How can a small protein grip a surface where greasy side chains, charged groups and exposed backbone lie side by side? This site on bis(5'-nucleosyl)-tetraphosphatase (asymmetrical) from Cyanophyceae poses that problem. Covering nonpolar groups is generally favorable, but any polar group that loses its surrounding water needs a new partner.

The target sequence is: MLTDAAYGVIPILPLPPAQGSHLYLLIQHQKGHWAFPKGHKDEGESDLAAAQRELREETGLTDYQLLTLPGQPGPLTLQEAYTFIDPEGNAVAKTVTYYVALLPPQFPPPELQVQPEEVAAYRWCSYPEALEQISFEESRQLLRRCQAHLEQLWKLEKT

The starting design, a helical minibinder of 77 residues, is: GKYKPPENFESLMKYFELILKNPYSRDRTIYLLKKKFSKEFGVKEEDIDPEELIEFYKNNPDFLFKFAKELIDFQQV

Predicted structure:
Amino acid sequence: MLTDAAYGVIPILPLPPAQGSHLYLLIQHQKGHWAFPKGHKDEGESDLAAAQRELREETGLTDYQLLTLPGQPGPLTLQEAYTFIDPEGNAVAKTVTYYVALLPPQFPPPELQVQPEEVAAYRWCSYPEALEQISFEESRQLLRRCQAHLEQLWKLEKT
Amino acid sequence: GKYKPPENFESLMKYFELILKNPYSRDRTIYLLKKKFSKEFGVKEEDIDPEELIEFYKNNPDFLFKFAKELIDFQQV
Repeated sequence: MLTDAAYGVIPILPLPPAQGSHLYLLIQHQKGHWAFPKGHKDEGESDLAAAQRELREETGLTDYQLLTLPGQPGPLTLQEAYTFIDPEGNAVAKTVTYYVALLPPQFPPPELQVQPEEVAAYRWCSYPEALEQISFEESRQLLRRCQAHLEQLWKLEKT
Repeated sequence: GKYKPPENFESLMKYFELILKNPYSRDRTIYLLKKKFSKEFGVKEEDIDPEELIEFYKNNPDFLFKFAKELIDFQQV
């Protein structure tokens, strides 16, 4: 089985209490589909370095903290996986590993300087809006897993 | 980008048939085909039946060939 690996970031903007819970950043690629920022590693890059570079290049975001779960030594990662068929007829196992970025709380959401060669548009979405906007089911399931982690963390905070 | 597009209709149609058998490739393919068909013929995407769409491109490989490289690249998104 051939493999292909990419790395990305789920950017989350916490909101002030009067403005709601939080927003997800989605980008529309020039190819037309909506997803979280991601890309392939450059030579010699770590997984995290690749994810952060792609976020910076596509959106300009650099000011954030990586989400870490209690009791875990490193940042949370979430992975989506699927297969595709290359032009030679080979099955390729694609994975995308996402880190989760918590931006400083802000309202209105920051204006982004996106890379126009890769990014056609961006949108700050509530969770329900992000579920509707994301183009492919495996990414939608990844979003559900991310949201579940956030809800569990906030449930502990409320108690 | 590391793949070359099919050079002729026969190779393109063989590839098209293969990607339609894979559930994830099929889903991405239908997504792209709807966009291209809508742009080419002015039909709203929500009005496009996926099975009729697939049959259109199977029977009209010249339209599929116009974006063959994009079709390949889009499998990876």

All structures and changes in binding described here are computed from modelled interfaces, not measured. Each variant is made from the current lead and compared with it, and the starting design is the first lead.

Binder R28, in helix 2, rests against target F136 and forms a salt bridge with target E138. What does R28→L do?

Result: The variant scores far below the current lead and is set aside. The calculation finds no reliable bound arrangement, so there are no new contacts to inspect. Leucine is nonpolar and cannot pair with a carboxylate, which makes the missing salt bridge a likely cause.

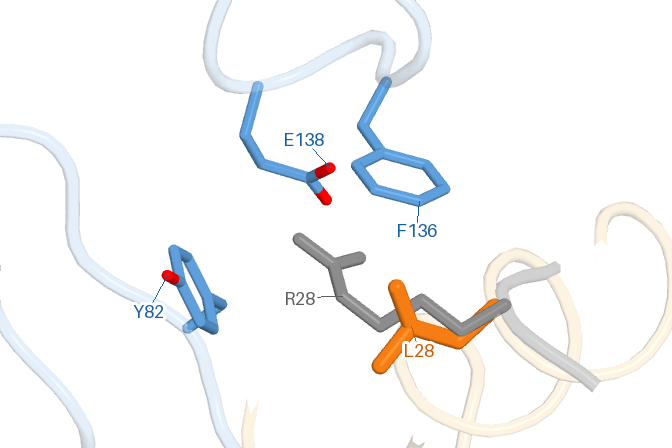
R28→L is shown with the old side chain in gray, the new one in orange, and target Y82, F136 and E138 in blue. Throughout, dashed lines are the polar contacts of just the one model drawn; a bond that most other predictions lack is treated as absent in the text.

In helix 1, binder I19 makes a nonpolar contact with target I85. How does I19→P fare?

Result: It is strongly disfavored by the calculation, and I19 stays. The binder cannot be placed on the target with confidence. Proline lacks the amide hydrogen that a helix uses for its internal bonding, so it probably distorts helix 1.

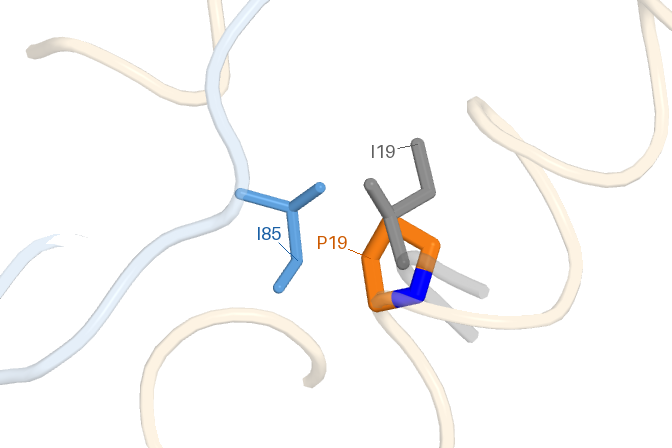
I19→P is shown with target I85.

Binder Y24, in helix 2, leans on target Y82. What follows from Y24→V?

Result: The variant scores about level with the current lead and is not adopted. Valine still touches target Y82 and also meets E138, suggesting that this contact does not require an aromatic ring.

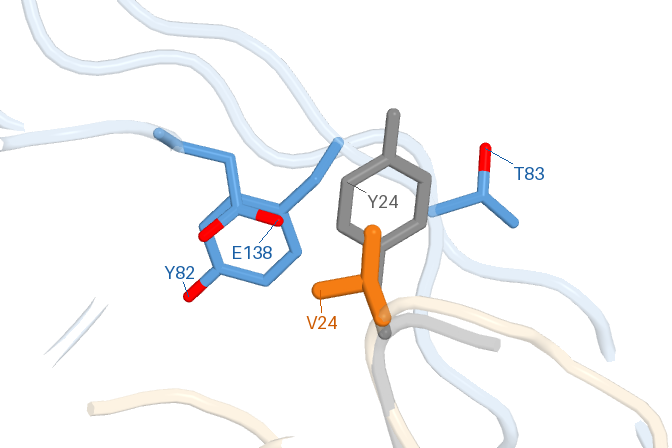
Y24→V is shown with target Y82, T83 and E138.

Binder R28 engages target F136 and E138, while binder I72, in helix 4, touches target P87. What is the effect of R28→Y + I72→E?

Result: The pair is predicted to weaken binding greatly, and neither mutation is kept. No trustworthy model of the complex emerges. Tyrosine removes a positive charge and glutamate puts a negative one at a nonpolar contact; either could hurt, and this variant cannot separate them.

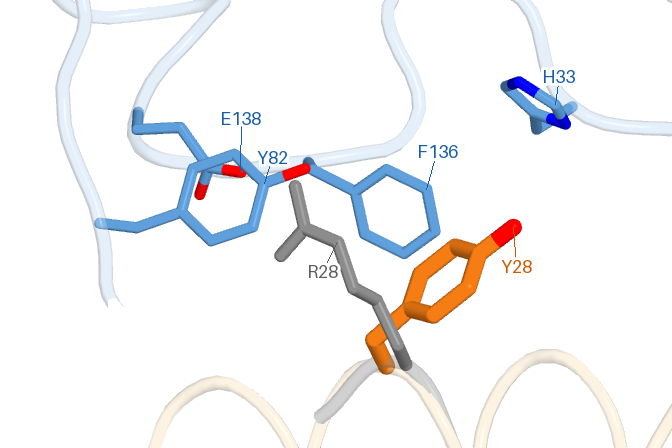
R28→Y, overlaid on the earlier design's pose, is shown with target H33, Y82, F136 and E138.

Binder Y31, in helix 2, hydrogen-bonds to the backbone of target G32 and lies against H33, S135 and F136. How does Y31→F compare?

Result: It scores above the starting design and becomes the current lead. Phenylalanine gives up the hydrogen bond and the contact with target S135, but fits against G32, H33 and F136. Perhaps the tyrosine hydroxyl gains too little from its bond to repay the cost of leaving water.

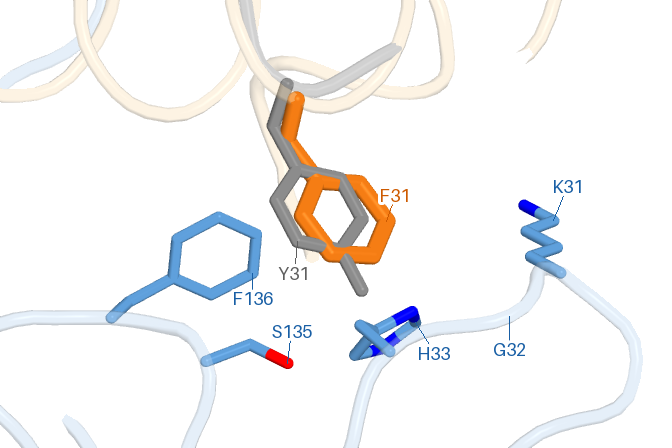
Y31→F is shown with target K31, G32, H33, S135 and F136.

Binder Y15, in helix 1, hydrogen-bonds to the backbone of target I85 and touches D86 and P87. What happens with Y15→W?

Result: Predicted binding is essentially unchanged, so Y15 remains. Tryptophan keeps those contacts and adds a hydrogen bond to the backbone of target D86. Either aromatic hydrogen-bond donor seems to serve, and the added bond brings no evident advantage.

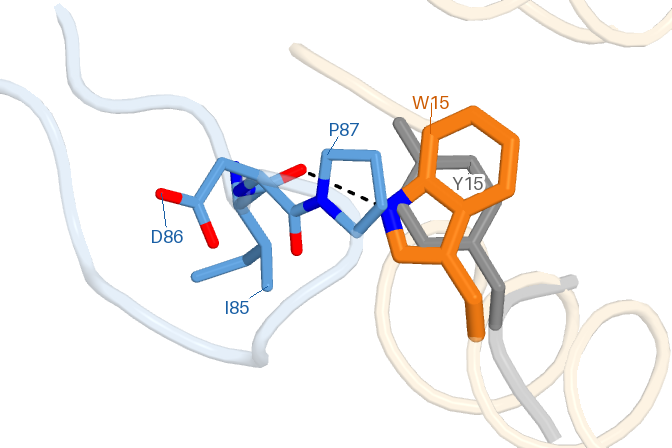
Y15→W is shown with target I85, D86 and P87.

Binder F31 now sits against target G32, H33 and F136. What does F31→L do there?

Result: The variant is inferior by the score, and F31 is retained. Leucine reaches target H33 and F136 but not G32. Binder K35 also loses its contact with target G32, although it gains hydrogen bonds to the backbone of target Q30 and K31, and binder F74 parts from target F136. A broad, flat ring probably fills this space and supports its neighbors better than a smaller, branched chain.

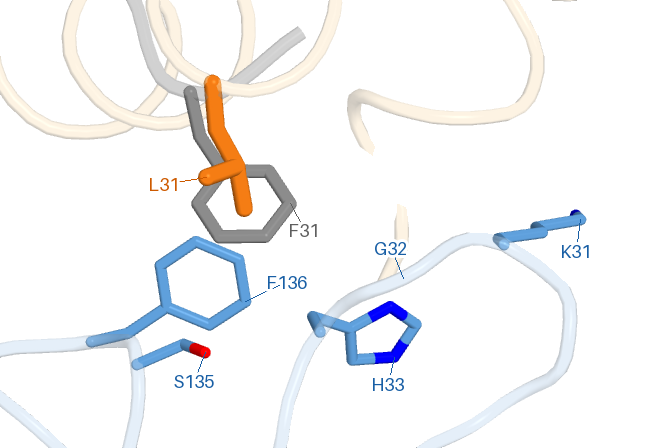
F31→L is shown with target K31, G32, H33, S135 and F136.

Binder R28 touches target Y82 and F136 and pairs with E138, while binder F74, in helix 4, contacts target K31, H33 and F136. How does R28→F + F74→H fare?

Result: It is predicted to diminish binding sharply, and the current lead stands. Binder F28 keeps target Y82 and F136 but has no salt bridge, and binder H74 retains only target K31. New hydrogen bonds from binder N22, D73 and V77 evidently do not compensate. Both the lost charge pair and the reduced aromatic contact may contribute.

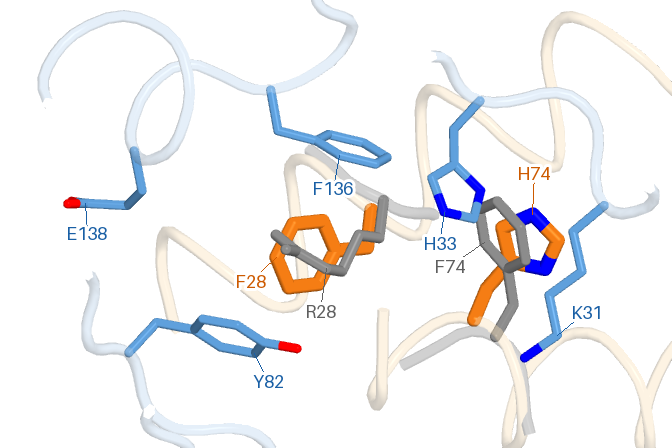
R28→F + F74→H is shown with target K31, H33, Y82, F136 and E138.

Binder Y3, in a loop, touches target D86 and P87, and binder D27, in helix 2, lies near the like charge of target E138. What comes of Y3→W + D27→W?

Result: The variant scores far below the current lead and is dropped. Binder W3 keeps only target P87, while binder W27 meets target F136 and hydrogen-bonds to the backbone of S135. Binder I19 gains contact with target I85, and binder N22 loses its bond to the backbone of target T83. These mixed changes do not readily explain so large a drop.

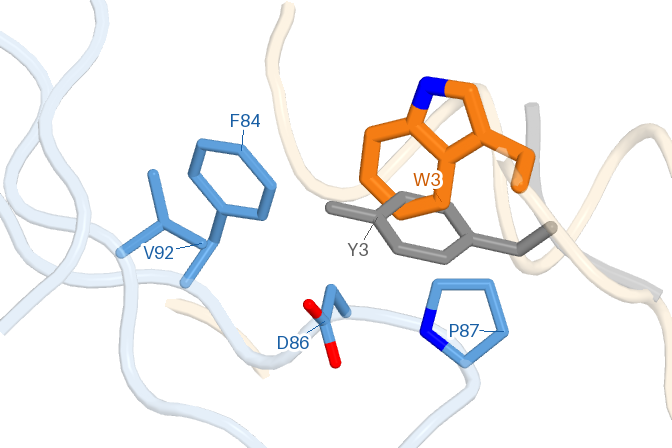
Y3→W is shown with target F84, D86, P87 and V92.

With the ring of binder Y3 lying against target D86 and P87, what does Y3→K do on its own?

Result: The calculation has no clear preference, and Y3 stays. Lysine touches only target P87, while binder Y15 and I19 gain contact with target I85. Losing the contact with target D86 appears tolerable, which casts some suspicion on D27→W in the previous pair, although Y3→W is not tested alone.

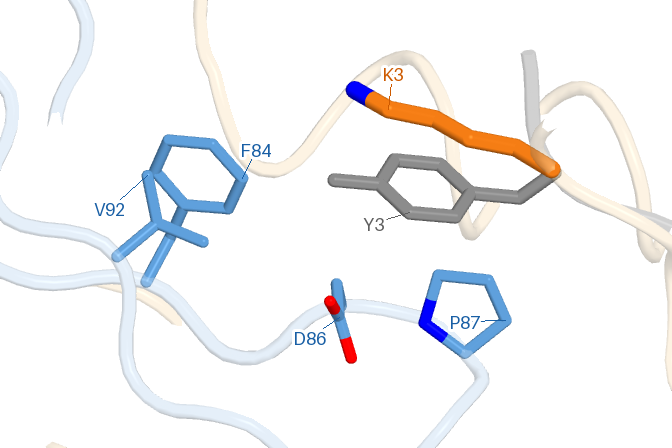
Y3→K is shown with target F84, D86, P87 and V92.

Binder D27 holds its negative charge close to target E138. What is the effect of D27→E, which carries the same charge on a longer chain?

Result: The mutation is predicted to strengthen binding and joins F31 in the current lead. Glutamate remains near target E138, but now lies against F136 and hydrogen-bonds to the backbone of E137. Binder I19 and N22 also gain contact with target I85. The extra methylene probably provides the reach for interactions that aspartate misses.

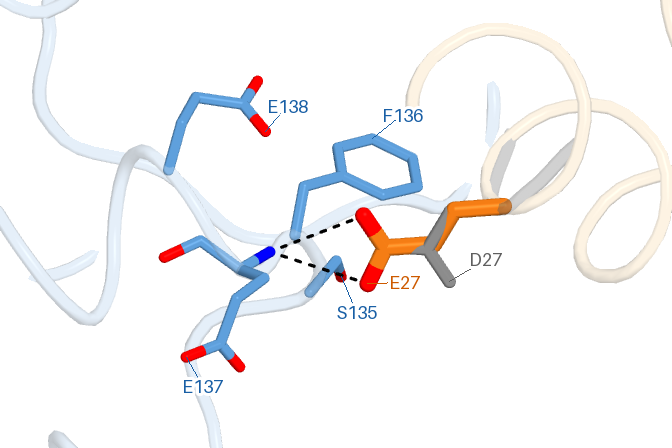
D27→E is shown with target S135, F136, E137 and E138.

In the current lead, binder Y24 touches both target Y82 and E138. How does Y24→Q compare?

Result: The two designs score about the same, and the mutation is not carried forward. Glutamine keeps only target Y82, and binder N22 loses a hydrogen bond to target T83. As with valine, the position seems to accept quite different chemistry.

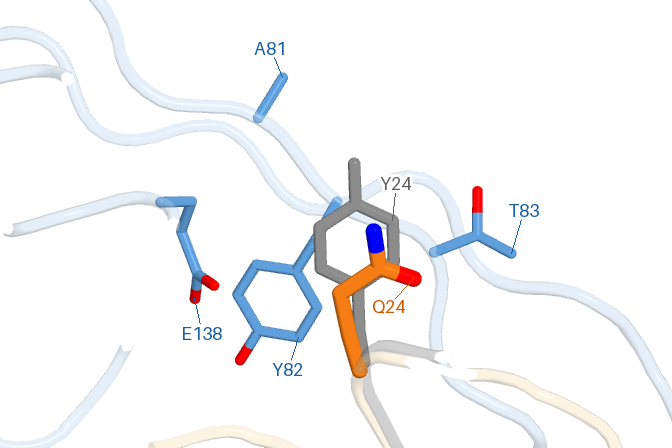
Y24→Q is shown with target A81, Y82, T83 and E138.

Binder F63, in helix 4, makes no persistent contact with the target. What follows from F63→E?

Result: Predicted binding hardly moves, and F63 is kept. Glutamate makes no lasting contact either, so the position probably lies outside the interface. This does not establish whether the binder would fold equally well with a charge there.

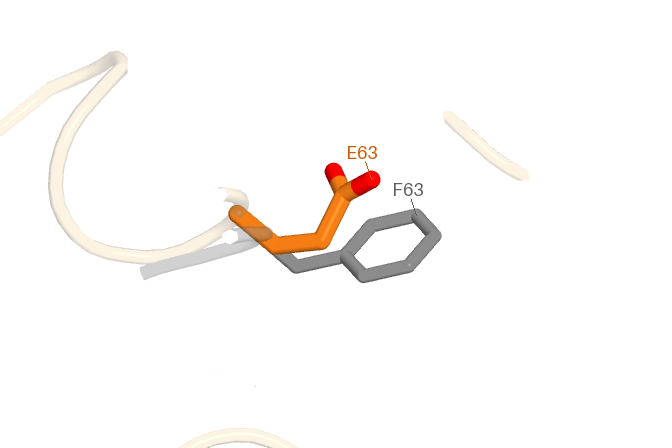
F63→E is shown with no target residue close enough to be drawn.

Binder E27 contacts target F136 and the backbone of E137, with the like charge of E138 nearby. What does the charge reversal E27→R do?

Result: It is heavily disfavored by the calculation, so E27 stays. Arginine forms a salt bridge with target E138 but gives up the F136 contact and the E137 backbone bond, and binder N22 loses its bond to target T83. A carboxylate can accept a hydrogen bond from a backbone amide, whereas arginine's side chain cannot. That fit seems to matter more than matching the nearby charge, and repulsion from binder R28 may add to the cost.

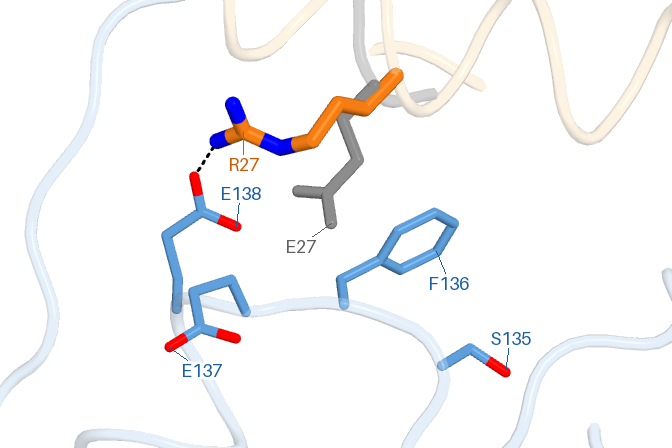
E27→R is shown with target S135, F136, E137 and E138.

Binder R28 lies against target Y82 and F136 while pairing with E138. How does R28→M, with its long, uncharged side chain, fare?

Result: The variant is far inferior by the score and is discarded. Methionine touches only target F136, and binder Y24 and E27 no longer sit close to target E138. Length and flexibility apparently cannot replace arginine's charged tip.

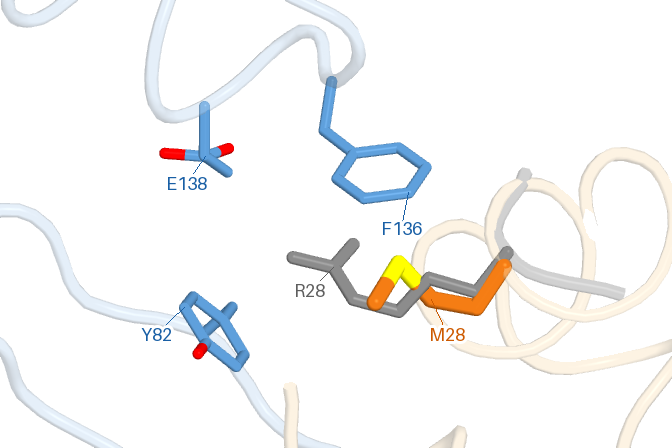
R28→M is shown with target Y82, F136 and E138.

What happens when R28→A trims the same binder side chain, with its contacts to target Y82, F136 and E138, to a methyl group?

Result: This is predicted to weaken binding severely, and R28 remains. Alanine still touches target F136, but the Y82 contact and the salt bridge disappear, and binder Y24 and E27 again lose their proximity to target E138. Every replacement tried here, small or large, lacks the positive charge, which points to the salt bridge as the common loss.

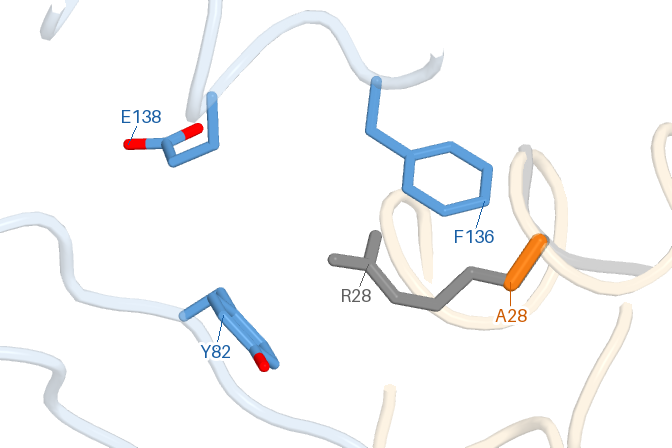
R28→A is shown with target Y82, F136 and E138.

Binder Y24 contacts target Y82 and E138, and binder I72 rests on target P87. What is the effect of Y24→A + I72→V?

Result: The pair is predicted to boost binding, and both mutations enter the current lead. Binder A24 still touches target Y82, though not E138, and binder V72 keeps target P87. Binder N22 shifts its hydrogen bond to the backbone of target T83, while binder I19 leaves target I85. The contacts offer no clear explanation for the gain, and neither mutation can be credited alone.

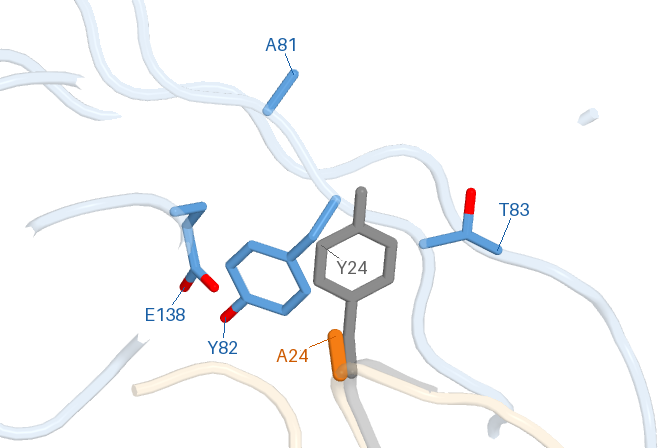
Y24→A is shown with target A81, Y82, T83 and E138.

The best design overall carries Y24→A + D27→E + Y31→F + I72→V. It scores far above the starting design, and its interface is predicted with confidence.

Its sequence is: GKYKPPENFESLMKYFELILKNPASRERTIFLLKKKFSKEFGVKEEDIDPEELIEFYKNNPDFLFKFAKELVDFQQV

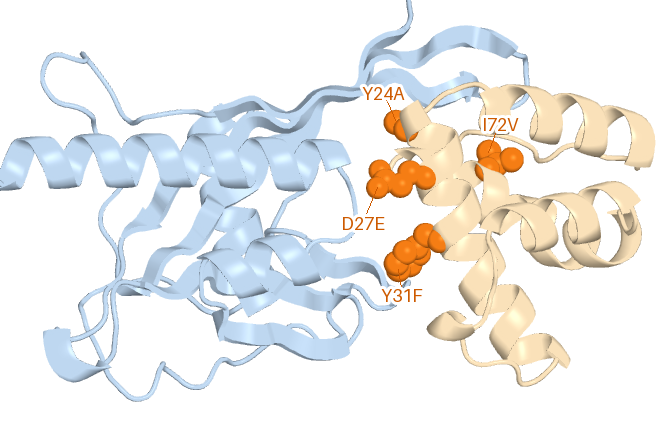
The whole final complex is shown with the target in pale blue, the binder in pale orange, and the side chains that differ from the start as orange spheres.

The predictions favor a binder whose helix 2 closely matches the region around target F136. The clearest preference is for arginine at binder position 28, lying against target Y82 and F136 and pairing with E138. At binder position 27 they favor glutamate, which reaches the backbone of target E137 despite the like charge nearby. At binder position 31 they favor phenylalanine over both tyrosine and leucine, placing a plain aromatic ring against target G32, H33 and F136.

Around this center, binder F74 and V77 also cover target H33 and F136 in the model, though neither is varied alone. Along the target stretch from Y82 to P87, binder position 15 accepts tyrosine or tryptophan, each offering a ring and a hydrogen bond to the target backbone. Binder position 24 is tolerant, with alanine there favored in combination with valine at 72, and binder position 3 accepts lysine.

The calculations argue against removing the positive charge at binder position 28, putting arginine at 27, or introducing proline into helix 1 at 19. Tryptophan at 3 or 27, glutamate at 72 and histidine at 74 deserve caution, but appear only in disfavored pairs. On this target, a new salt bridge or hydrogen bond is best judged alongside the contacts it displaces.